The target is a bacterial protein containing a surface-adhesin protein E-like domain. Its binding site is made of beta strands and the loops beside them, and the binder is a 68-residue miniprotein with both helices and strands.

Target sequence: MRQFLAIGILAFPFCAMANWSEYAVQPNGDVHFFDSSRIERQGNVVTVWTRVRYKTSIMAASSYQSRVRINCVDKSEAIVQSTFFSDREWEKPAMATNKNAKPAVPVQDKSPSARLMNLVCGL

Starting binder: EITISEEGLEEFVKGKKSGKYDKLFKLYRDENGRVRLEPNPDTSREEAYRIFTFFDFFSEEELEKLIQ

Predicted structure:
């Protein structure tokens, strides 16, 4: 019953599955992903879900998920939701979730955020 | 709006009670009854950043639940 993301063809039922694409690996071994199936676009602003798999667990936090709003013109980003997980695969119950949007900050050159911005803004 | 989950924090709470994180930071109630979070002197700047970022999700009341 639950089929999503129709591309206008009846060949296959719609499936609402995430598509986590790796876009950065930091020197410390942290790996960054974004969900290419859930990119929301409104004018110059792109909103996307991201994930980080930490190389080293600290305080039992082994992974992180966030919803990020990127302004493609201002080249800024704001975290609008964030969640810590105790496993590396985002499968265990969330440890803590913050839904308070943080202020937008400039995207720093040569950062994982810069790579994500270039990908989702087509820069 | 911040949501804290007892189930999701189970592994962290076990580690805290067992002293696993004592080499990284101290979380305690001072003489004025206030909860304090202090990274240890040997804790790296990257580690301290992650510790403070994690605890920014917690109110003082929630932090008190983590102190025995």
């Amino acid at each position: 019953m639950r089929q999503f993301l129709a591309i206008g063809i009846l060949a296959f039922p719609f499936c609402a599955m995430a598509n986590w694409s790796e876009y950065a690996v930091q020197p410390n071994g942290d790996v960054h992903f974004f969900d290419s199936s859930r990119i929301e676009r409104q004018g110059n602003v792109v909103t996307v879900w991201t994930r980080v798999r930490y190389k080293t667990s600290i305080m039992a936090a082994s992974s992180y998920q966030s919803r990020v709003r990127i302004n493609c013109v201002d080249k800024s980003e704001a975290i609008v939701q964030s969640t810590f997980f105790s496993d590396r695969e985002w499968e265990k119950p969330a440890m803590a979730t913050n839904k308070n949007a943080k202020p937008a900050v400039p995207v720093q050159d040569k950062s994982p955020s810069a790579r994500l911005m270039n990908l989702v803004c087509g820069l | 709006e911040i949501t804290i989950s007892e189930e999701g924090l189970e592994e962290f709470v076990k580690g805290k009670k067992s002293g696993k994180y004592d080499k990284l930071f101290k979380l305690y109630r001072d003489e004025n009854g206030r909860v304090r979070l202090e990274p240890n002197p040997d804790t790296s700047r990257e580690e301290a950043y992650r510790i403070f970022t994690f605890f920014d999700f917690f109110s003082e009341e929630e932090l008190e639940k983590l102190i025995q």

On the target, the strands contribute Ala61, Tyr64, Ser82, Phe84 and the stretch from Met95 to Asn98. The loops add Asn28, Tyr54, Thr56 through Ala60, Ala94, Lys99, Asn100 and Lys102. All structures here are predicted, and every effect on binding is computed from them rather than measured.

Mutations always refer to the binder. Each variant is built on, and compared with, the best design so far, which I call the parent sequence.

## Variant 1: E1I + F57I

After E1I + F57I, the binder is predicted to bind far more loosely, and the model cannot place it on the target with confidence. In the parent sequence, binder Glu1 hydrogen-bonds through backbone atoms with target Lys99 and Asn100. Binder Phe57, in the third helix, lies against target Ser82, Phe84, Ala96, Thr97 and Asn98.

Isoleucine keeps the backbone groups at position 1, but it cannot reproduce a broad, flat ring at position 57. That makes F57I the stronger suspect, although this pair does not separate the two.

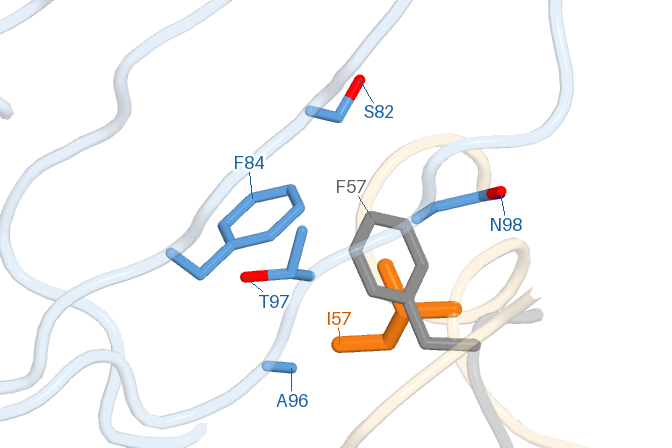
F57I near target Ser82, Phe84 and Ala96 to Asn98, with the old side chain in gray, the new one in orange and target residues in blue. Throughout, dashed lines are the polar contacts of just the one model drawn; the description keeps to bonds found in a majority of the models.

## Variant 2: L9Y + Y21F

Once L9Y + Y21F is introduced, the binder is predicted to hold the target much less tightly, again with no reliable pose. Binder Leu9, in the first helix, originally touches target Met95, while binder Tyr21, in the second, touches target Met59. One mutation adds bulk and a hydroxyl, and the other removes a hydroxyl. Crowding at position 9 is plausible, but there are no trustworthy new contacts to check that against.

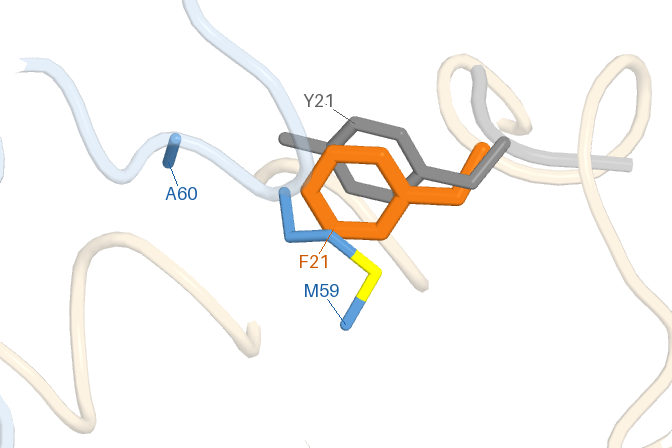
Y21F beside target Met59 and Ala60, with the variant laid onto the earlier design's pose.

## Variant 3: E7K + Y21W + E47K

According to the prediction, E7K + Y21W + E47K makes the binder worse at holding the target. Position 7 has no stable target contact with either residue. The larger Trp21 keeps target Met59 and also reaches Ile58, and binder Lys47 rests on target Ile58 as the glutamate did. These contacts do not explain the decline. Two charge reversals could alter the electrostatics, but neither is tested alone.

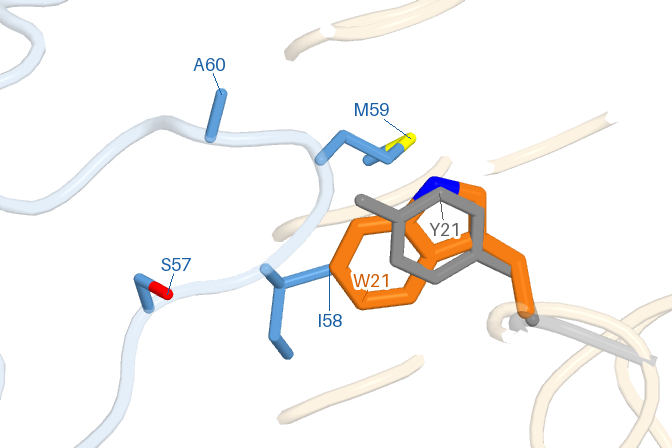
Y21W near target Ser57, Ile58, Met59 and Ala60, with the old binder laid onto the new pose.

## Variant 4: G8T + E46S + Y49E

Against the target, G8T + E46S + Y49E makes for a better binder in the model. Binder Gly8, in the first helix, only grazes target Ala94 and Met95. Thr8 both packs against Met95 and hydrogen-bonds to its backbone, a good use of a side chain with a methyl and a hydroxyl. Nearby, binder Ile4 gains contact with target Ala96.

Binder Ser46 gives up the glutamate's hydrogen bond to target Asn28, but it also removes a negative charge from beside target Asp30. Position 49 stays out of steady contact. The new bond and the relief of repulsion could both help, so no single mutation gets the credit. All three go into the parent sequence.

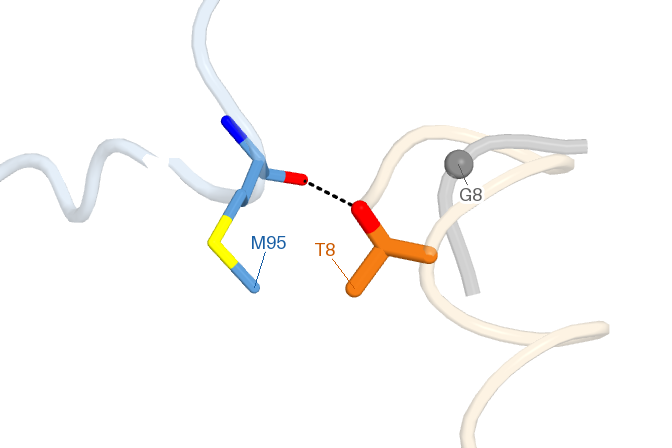
G8T beside target Met95, with the old binder laid onto the new pose.

## Variant 5: Y21W

The Y21W form is predicted to perform on a par with the parent sequence. Tryptophan sits against target Met59 just as tyrosine does, so the larger ring seems to be tolerated without adding anything. This hints that the lysines caused the trouble in variant 3, though the background has since changed. Tyr21 stays.

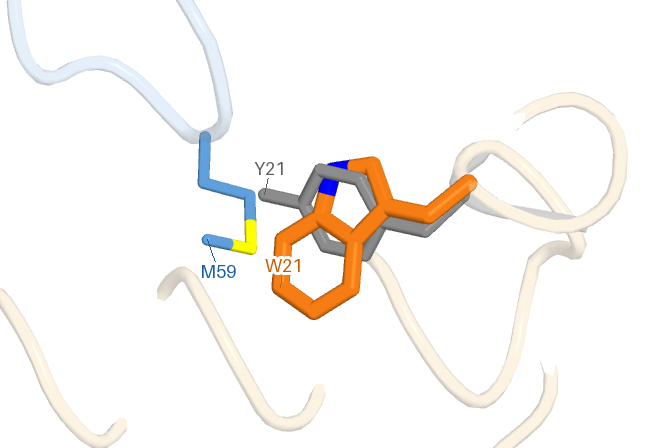
Y21W next to target Met59.

## Variant 6: F12L

After F12L, the binder is predicted to bind tighter. Position 12 is in the first helix, and both phenylalanine and leucine contact target Met59, so the gain does not come from a new partner. Leucine is smaller and favors helices, and it may fit more comfortably around the methionine. Leu12 is carried forward.

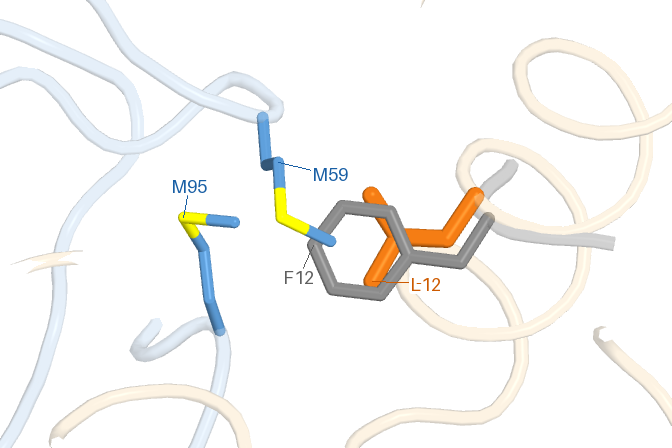
F12L with target Met59 and Met95.

## Variant 7: S5A + F54L + S59T

With S5A + F54L + S59T in place, the binder is expected to bind the target more loosely. Binder Ala5 keeps its backbone hydrogen bond with target Met95 and adds some packing there. Binder position 59 is a loop residue with no steady contact before or after.

Binder Phe54, in the third helix, spans target Met59, Phe84 and Met95. Leu54 keeps Met59 and Phe84 and picks up Ala61, but no longer reaches Met95. The binder also loses the Thr8 hydrogen bond and the Ile4 contact, while gaining contacts through Ser46, Arg50 and Ile51. My reading is that the smaller residue at 54 loosens the Met95 side of the interface, though it is not isolated here.

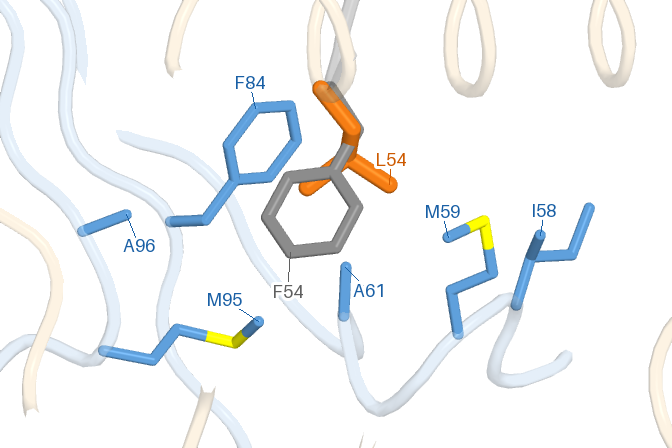
F54L among target Ile58, Met59, Ala61, Phe84, Met95 and Ala96.

## Variant 8: S5A + T53G

In the prediction, S5A + T53G leaves the binder no better or worse at holding the target. Binder Ala5 retains the backbone bond to target Met95. Binder Thr53 leans on target Phe84, whereas glycine hardly reaches it. Elsewhere, binder Ile51 gains target Met59 and binder Ile4 loses target Ala96. The Thr53 contact looks dispensable in this setting, but the pair offers no advantage and is not kept.

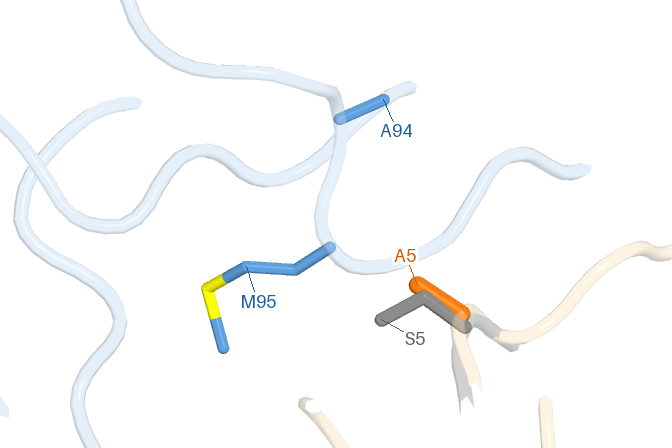
S5A beside target Ala94 and Met95.

## Variant 9: T8I

Against this target, T8I makes for a worse predicted binder. Isoleucine is beta-branched like threonine and still packs against target Met95, but it has no hydroxyl to bond with that residue's backbone. Binder Ile4 also slips off target Ala96. Since that contact disappears in variant 8 without a net cost, the missing hydrogen bond is the likelier cause. The parent sequence keeps Thr8.

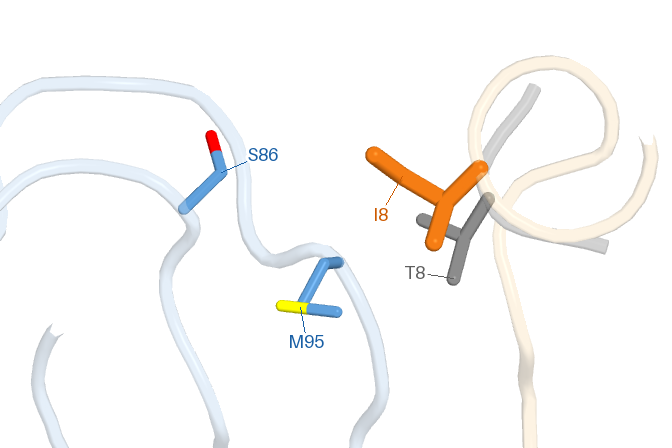
T8I near target Ser86 and Met95.

## Variant 10: T3G + R50H + F54L

The T3G + R50H + F54L form performs far worse than the parent sequence in the model, which finds no dependable binding arrangement. Binder Thr3, in the first strand, normally pairs backbone to backbone with target Thr97. Binder Arg50, in the third helix, lies along target Tyr54 and Ile58 and hydrogen-bonds to the backbone of Thr56 and Ala61.

Glycine can loosen a strand, histidine lacks arginine's reach, and leucine is smaller than the ring that bridges target Met59, Phe84 and Met95. Any of these could contribute.

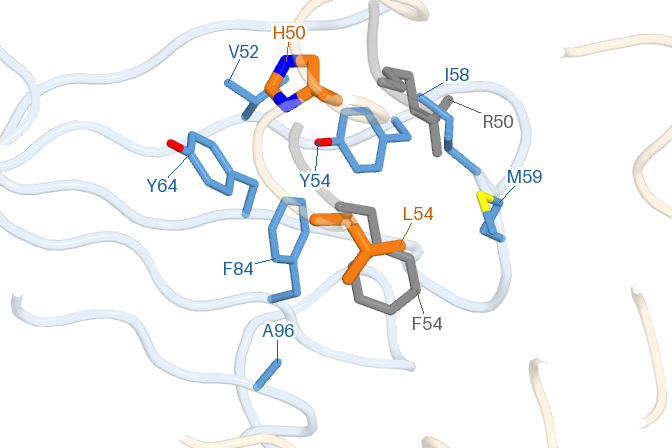
R50H + F54L with target Val52, Tyr54, Ile58, Met59, Tyr64, Phe84 and Ala96.

## Variant 11: Y21R + R50F + D56I

After Y21R + R50F + D56I, the binder is expected to bind much more weakly, and its placement is too uncertain to read contacts from. Arginine puts a charge where binder Tyr21 meets the nonpolar target Met59. Phenylalanine cannot make the side-chain hydrogen bonds of binder Arg50, and isoleucine cannot form the salt bridge that binder Asp56 makes with target Lys102. Each is a plausible mismatch, and their shares are unknown.

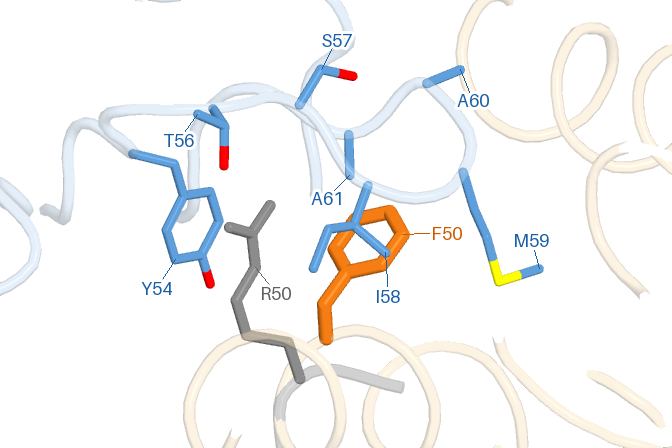
R50F near target Tyr54 and Thr56 through Ala61, with the variant laid onto the earlier design's pose.

## Variant 12: S5A

With S5A alone, the binder is predicted to bind the target as before. This loop residue bonds to target Met95 through its backbone, which alanine does equally well. As in variant 8, binder Ile51 gains target Met59 while binder Ile4 loses target Ala96. Ser5 stays, and the neutral result points to F54L as the likelier problem in variant 7.

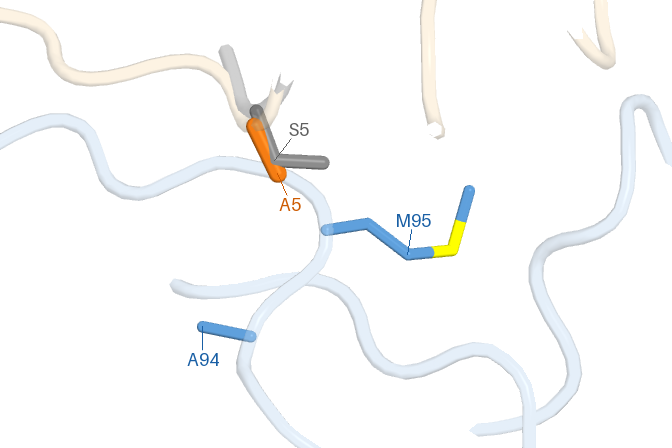
S5A alongside target Ala94 and Met95.

## Variant 13: Y21L + E47K + F54K

According to the prediction, Y21L + E47K + F54K makes the binder far worse at holding the target, with no convincing docked structure. Leucine removes the ring at binder position 21, beside target Met59, and Lys47 reverses a charge beside target Ile58. Lys54 brings a charge to where phenylalanine sits among target Met59, Phe84 and Met95. Burying a lysine in such greasy surroundings is usually costly, so I suspect it most, though the other two may add to the loss.

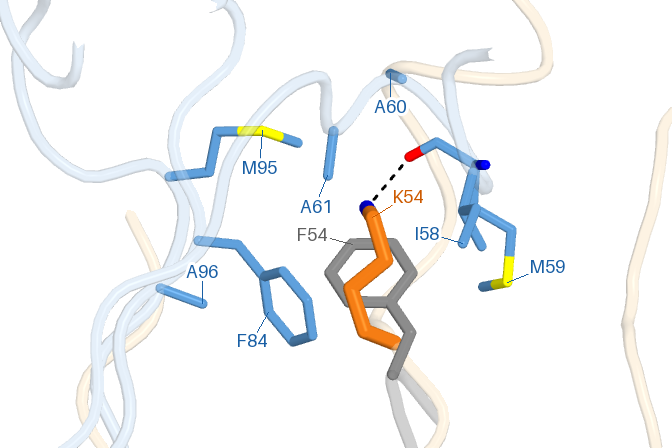
F54K among target Ile58 through Ala61, Phe84, Met95 and Ala96.

## Variant 14: R50Q

R50Q makes for a worse binder against the modelled target. Binder Gln50 still touches target Tyr54 and Ile58, but the hydrogen bonds to the backbone of Thr56 and Ala61 are gone. Binder Ser46 gains a hydrogen bond to target Asn28, and binder Ile51 gains packing with target Ile58 and Met59. Evidently these do not make up for a shorter polar side chain that finds no replacement for arginine's bonds.

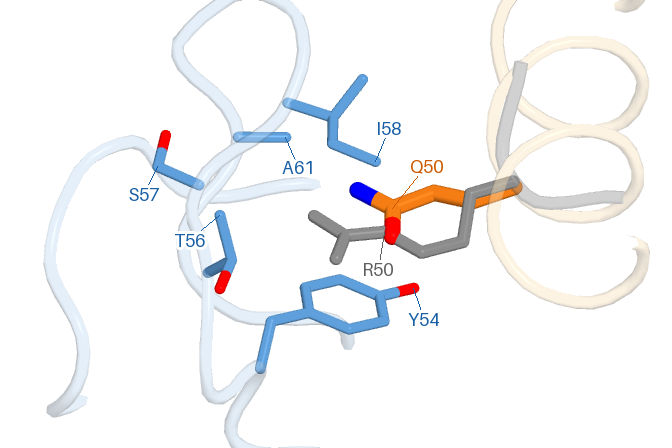
R50Q with target Tyr54, Thr56, Ser57, Ile58 and Ala61.

## Variant 15: R50M

The R50M form is computed to perform about as well as the parent sequence. Methionine loses the same hydrogen bonds as glutamine, and the same gains appear at binder Ser46 and Ile51. The difference is that Met50 packs against target Phe84 as well as Tyr54 and Ile58. Extra nonpolar contact therefore seems able to offset the lost bonds, and a positive charge is not essential here. With no net gain, Arg50 remains.

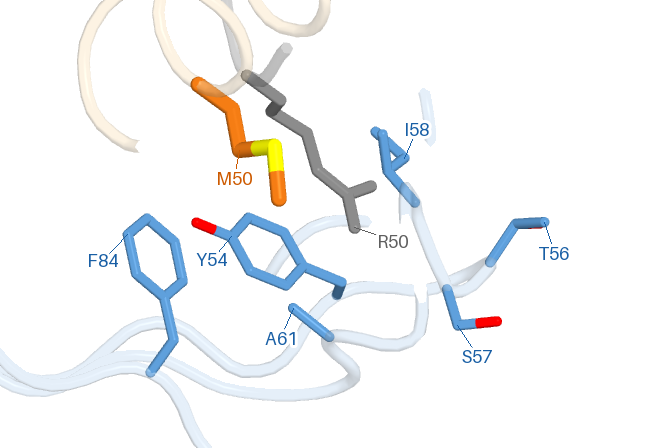
R50M with target Tyr54, Thr56, Ser57, Ile58, Ala61 and Phe84.

## Variant 16: I4M + D56E

After I4M + D56E, the binder is predicted to bind more tightly. Binder Met4, in the first strand, contacts target Ala96 as isoleucine does. Binder Glu56, in the third helix, keeps the salt bridge to target Lys102. The partners are unchanged, so any explanation is tentative. A flexible methionine may settle better on the alanine, or the longer, more helix-friendly glutamate may reach the lysine more easily. Both mutations enter the parent sequence.

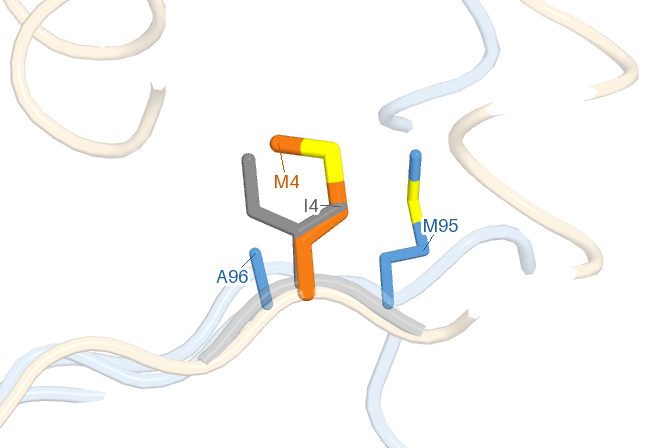
I4M beside target Met95 and Ala96.

## Variant 17: F57L

Once F57L is introduced, the binder is expected to bind the target far more loosely. Binder Leu57 still touches target Phe84, Ala96 and Asn98, but loses Ser82 and Thr97. Since this is the only mutation, hydrophobicity alone appears insufficient here, and the site seems to need the breadth of the ring. That also fits the result with isoleucine in variant 1.

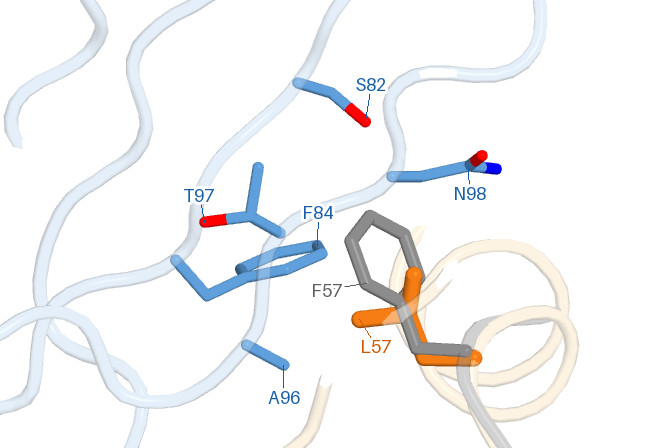
F57L with target Ser82, Phe84, Ala96, Thr97 and Asn98.

## Variant 18: L24E + F54Y + F57V

By the prediction, L24E + F54Y + F57V leaves the binder much worse at holding the target. Binder Leu24 only brushes target Ile58, whereas Glu24 packs against it and hydrogen-bonds to the backbone of target Met59. Binder Tyr54 bonds to that backbone too and gains target Ile58 and Ala61, but loses Met95. Binder Val57 retains only target Phe84 and Ala96.

Binder Ile51 and Leu66 gain contacts with the same target loop, while Glu47 loses its contact with Ile58. Binder Ser5 and Thr8 both lose their hydrogen bonds to target Met95. The binder seems to trade its hold on the strand for the loop, a poor exchange. Given variant 17, valine at 57 could account for much of the decline.

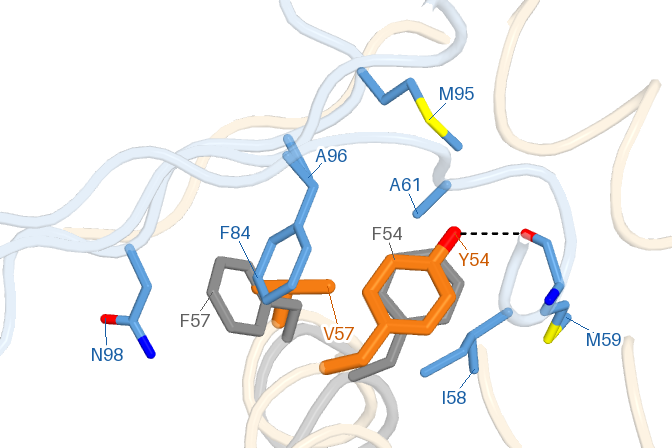
F54Y + F57V with target Ile58, Met59, Ala61, Phe84, Met95, Ala96 and Asn98.

## Variant 19: F58S

Against the target, F58S makes for a far worse binder in the model. Binder Phe58, in the loop after the third helix, makes only marginal contact with target Met59, and serine makes no steady contact. Binder Ile51 gains Met59. Such small interface changes do not explain so large a drop. The ring may instead support the binder's own fold and help position its neighbors. Phe58 stays.

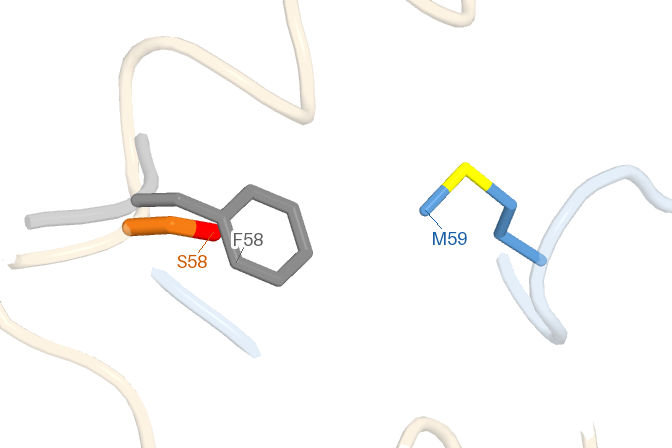
F58S near target Met59.

## The resulting design

The best design overall is variant 16, which carries I4M + G8T + F12L + E46S + Y49E + D56E relative to the start. It is predicted to bind far better than the starting binder, and its interface is modelled with confidence.

Final binder: EITMSEETLEELVKGKKSGKYDKLFKLYRDENGRVRLEPNPDTSRSEAERIFTFFEFFSEEELEKLIQ

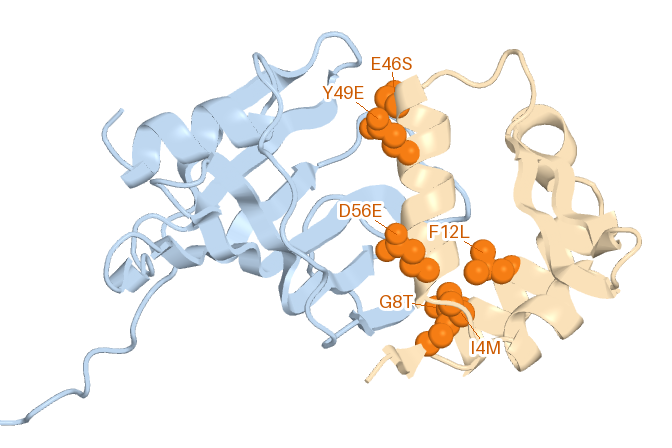
The whole final complex, with the target in pale blue, the binder in pale orange and side chains that differ from the start as orange spheres.

## What this target wants

The predictions favor a binder that pairs its backbone with the target's Met95 to Lys99 stretch, here through positions 1, 3 and 5. They also favor threonine at binder position 8, where a hydroxyl can reach the backbone of target Met95. Methionine at 4 against target Ala96 and glutamate at 56 opposite target Lys102 are favored as a pair.

Target Met59 is best served by nonpolar company from binder Leu12, Tyr21, Phe25, Phe54 and Phe55. Leucine is preferred to phenylalanine at 12, and tryptophan is tolerated at 21. Around target Phe84, the models favor phenylalanine at binder position 57 and, on less direct evidence, at 54. Binder position 50 suits a long side chain, either arginine bonding to the target backbone or methionine adding nonpolar contact.

The predictions argue against smaller aliphatic residues at binder position 57, isoleucine at 8, glutamine at 50 and serine in place of Phe58, however slight its target contact. From combined mutations only, they also suggest keeping positive charge out of the nonpolar cluster around target Met59 and negative charge away from target Asp30.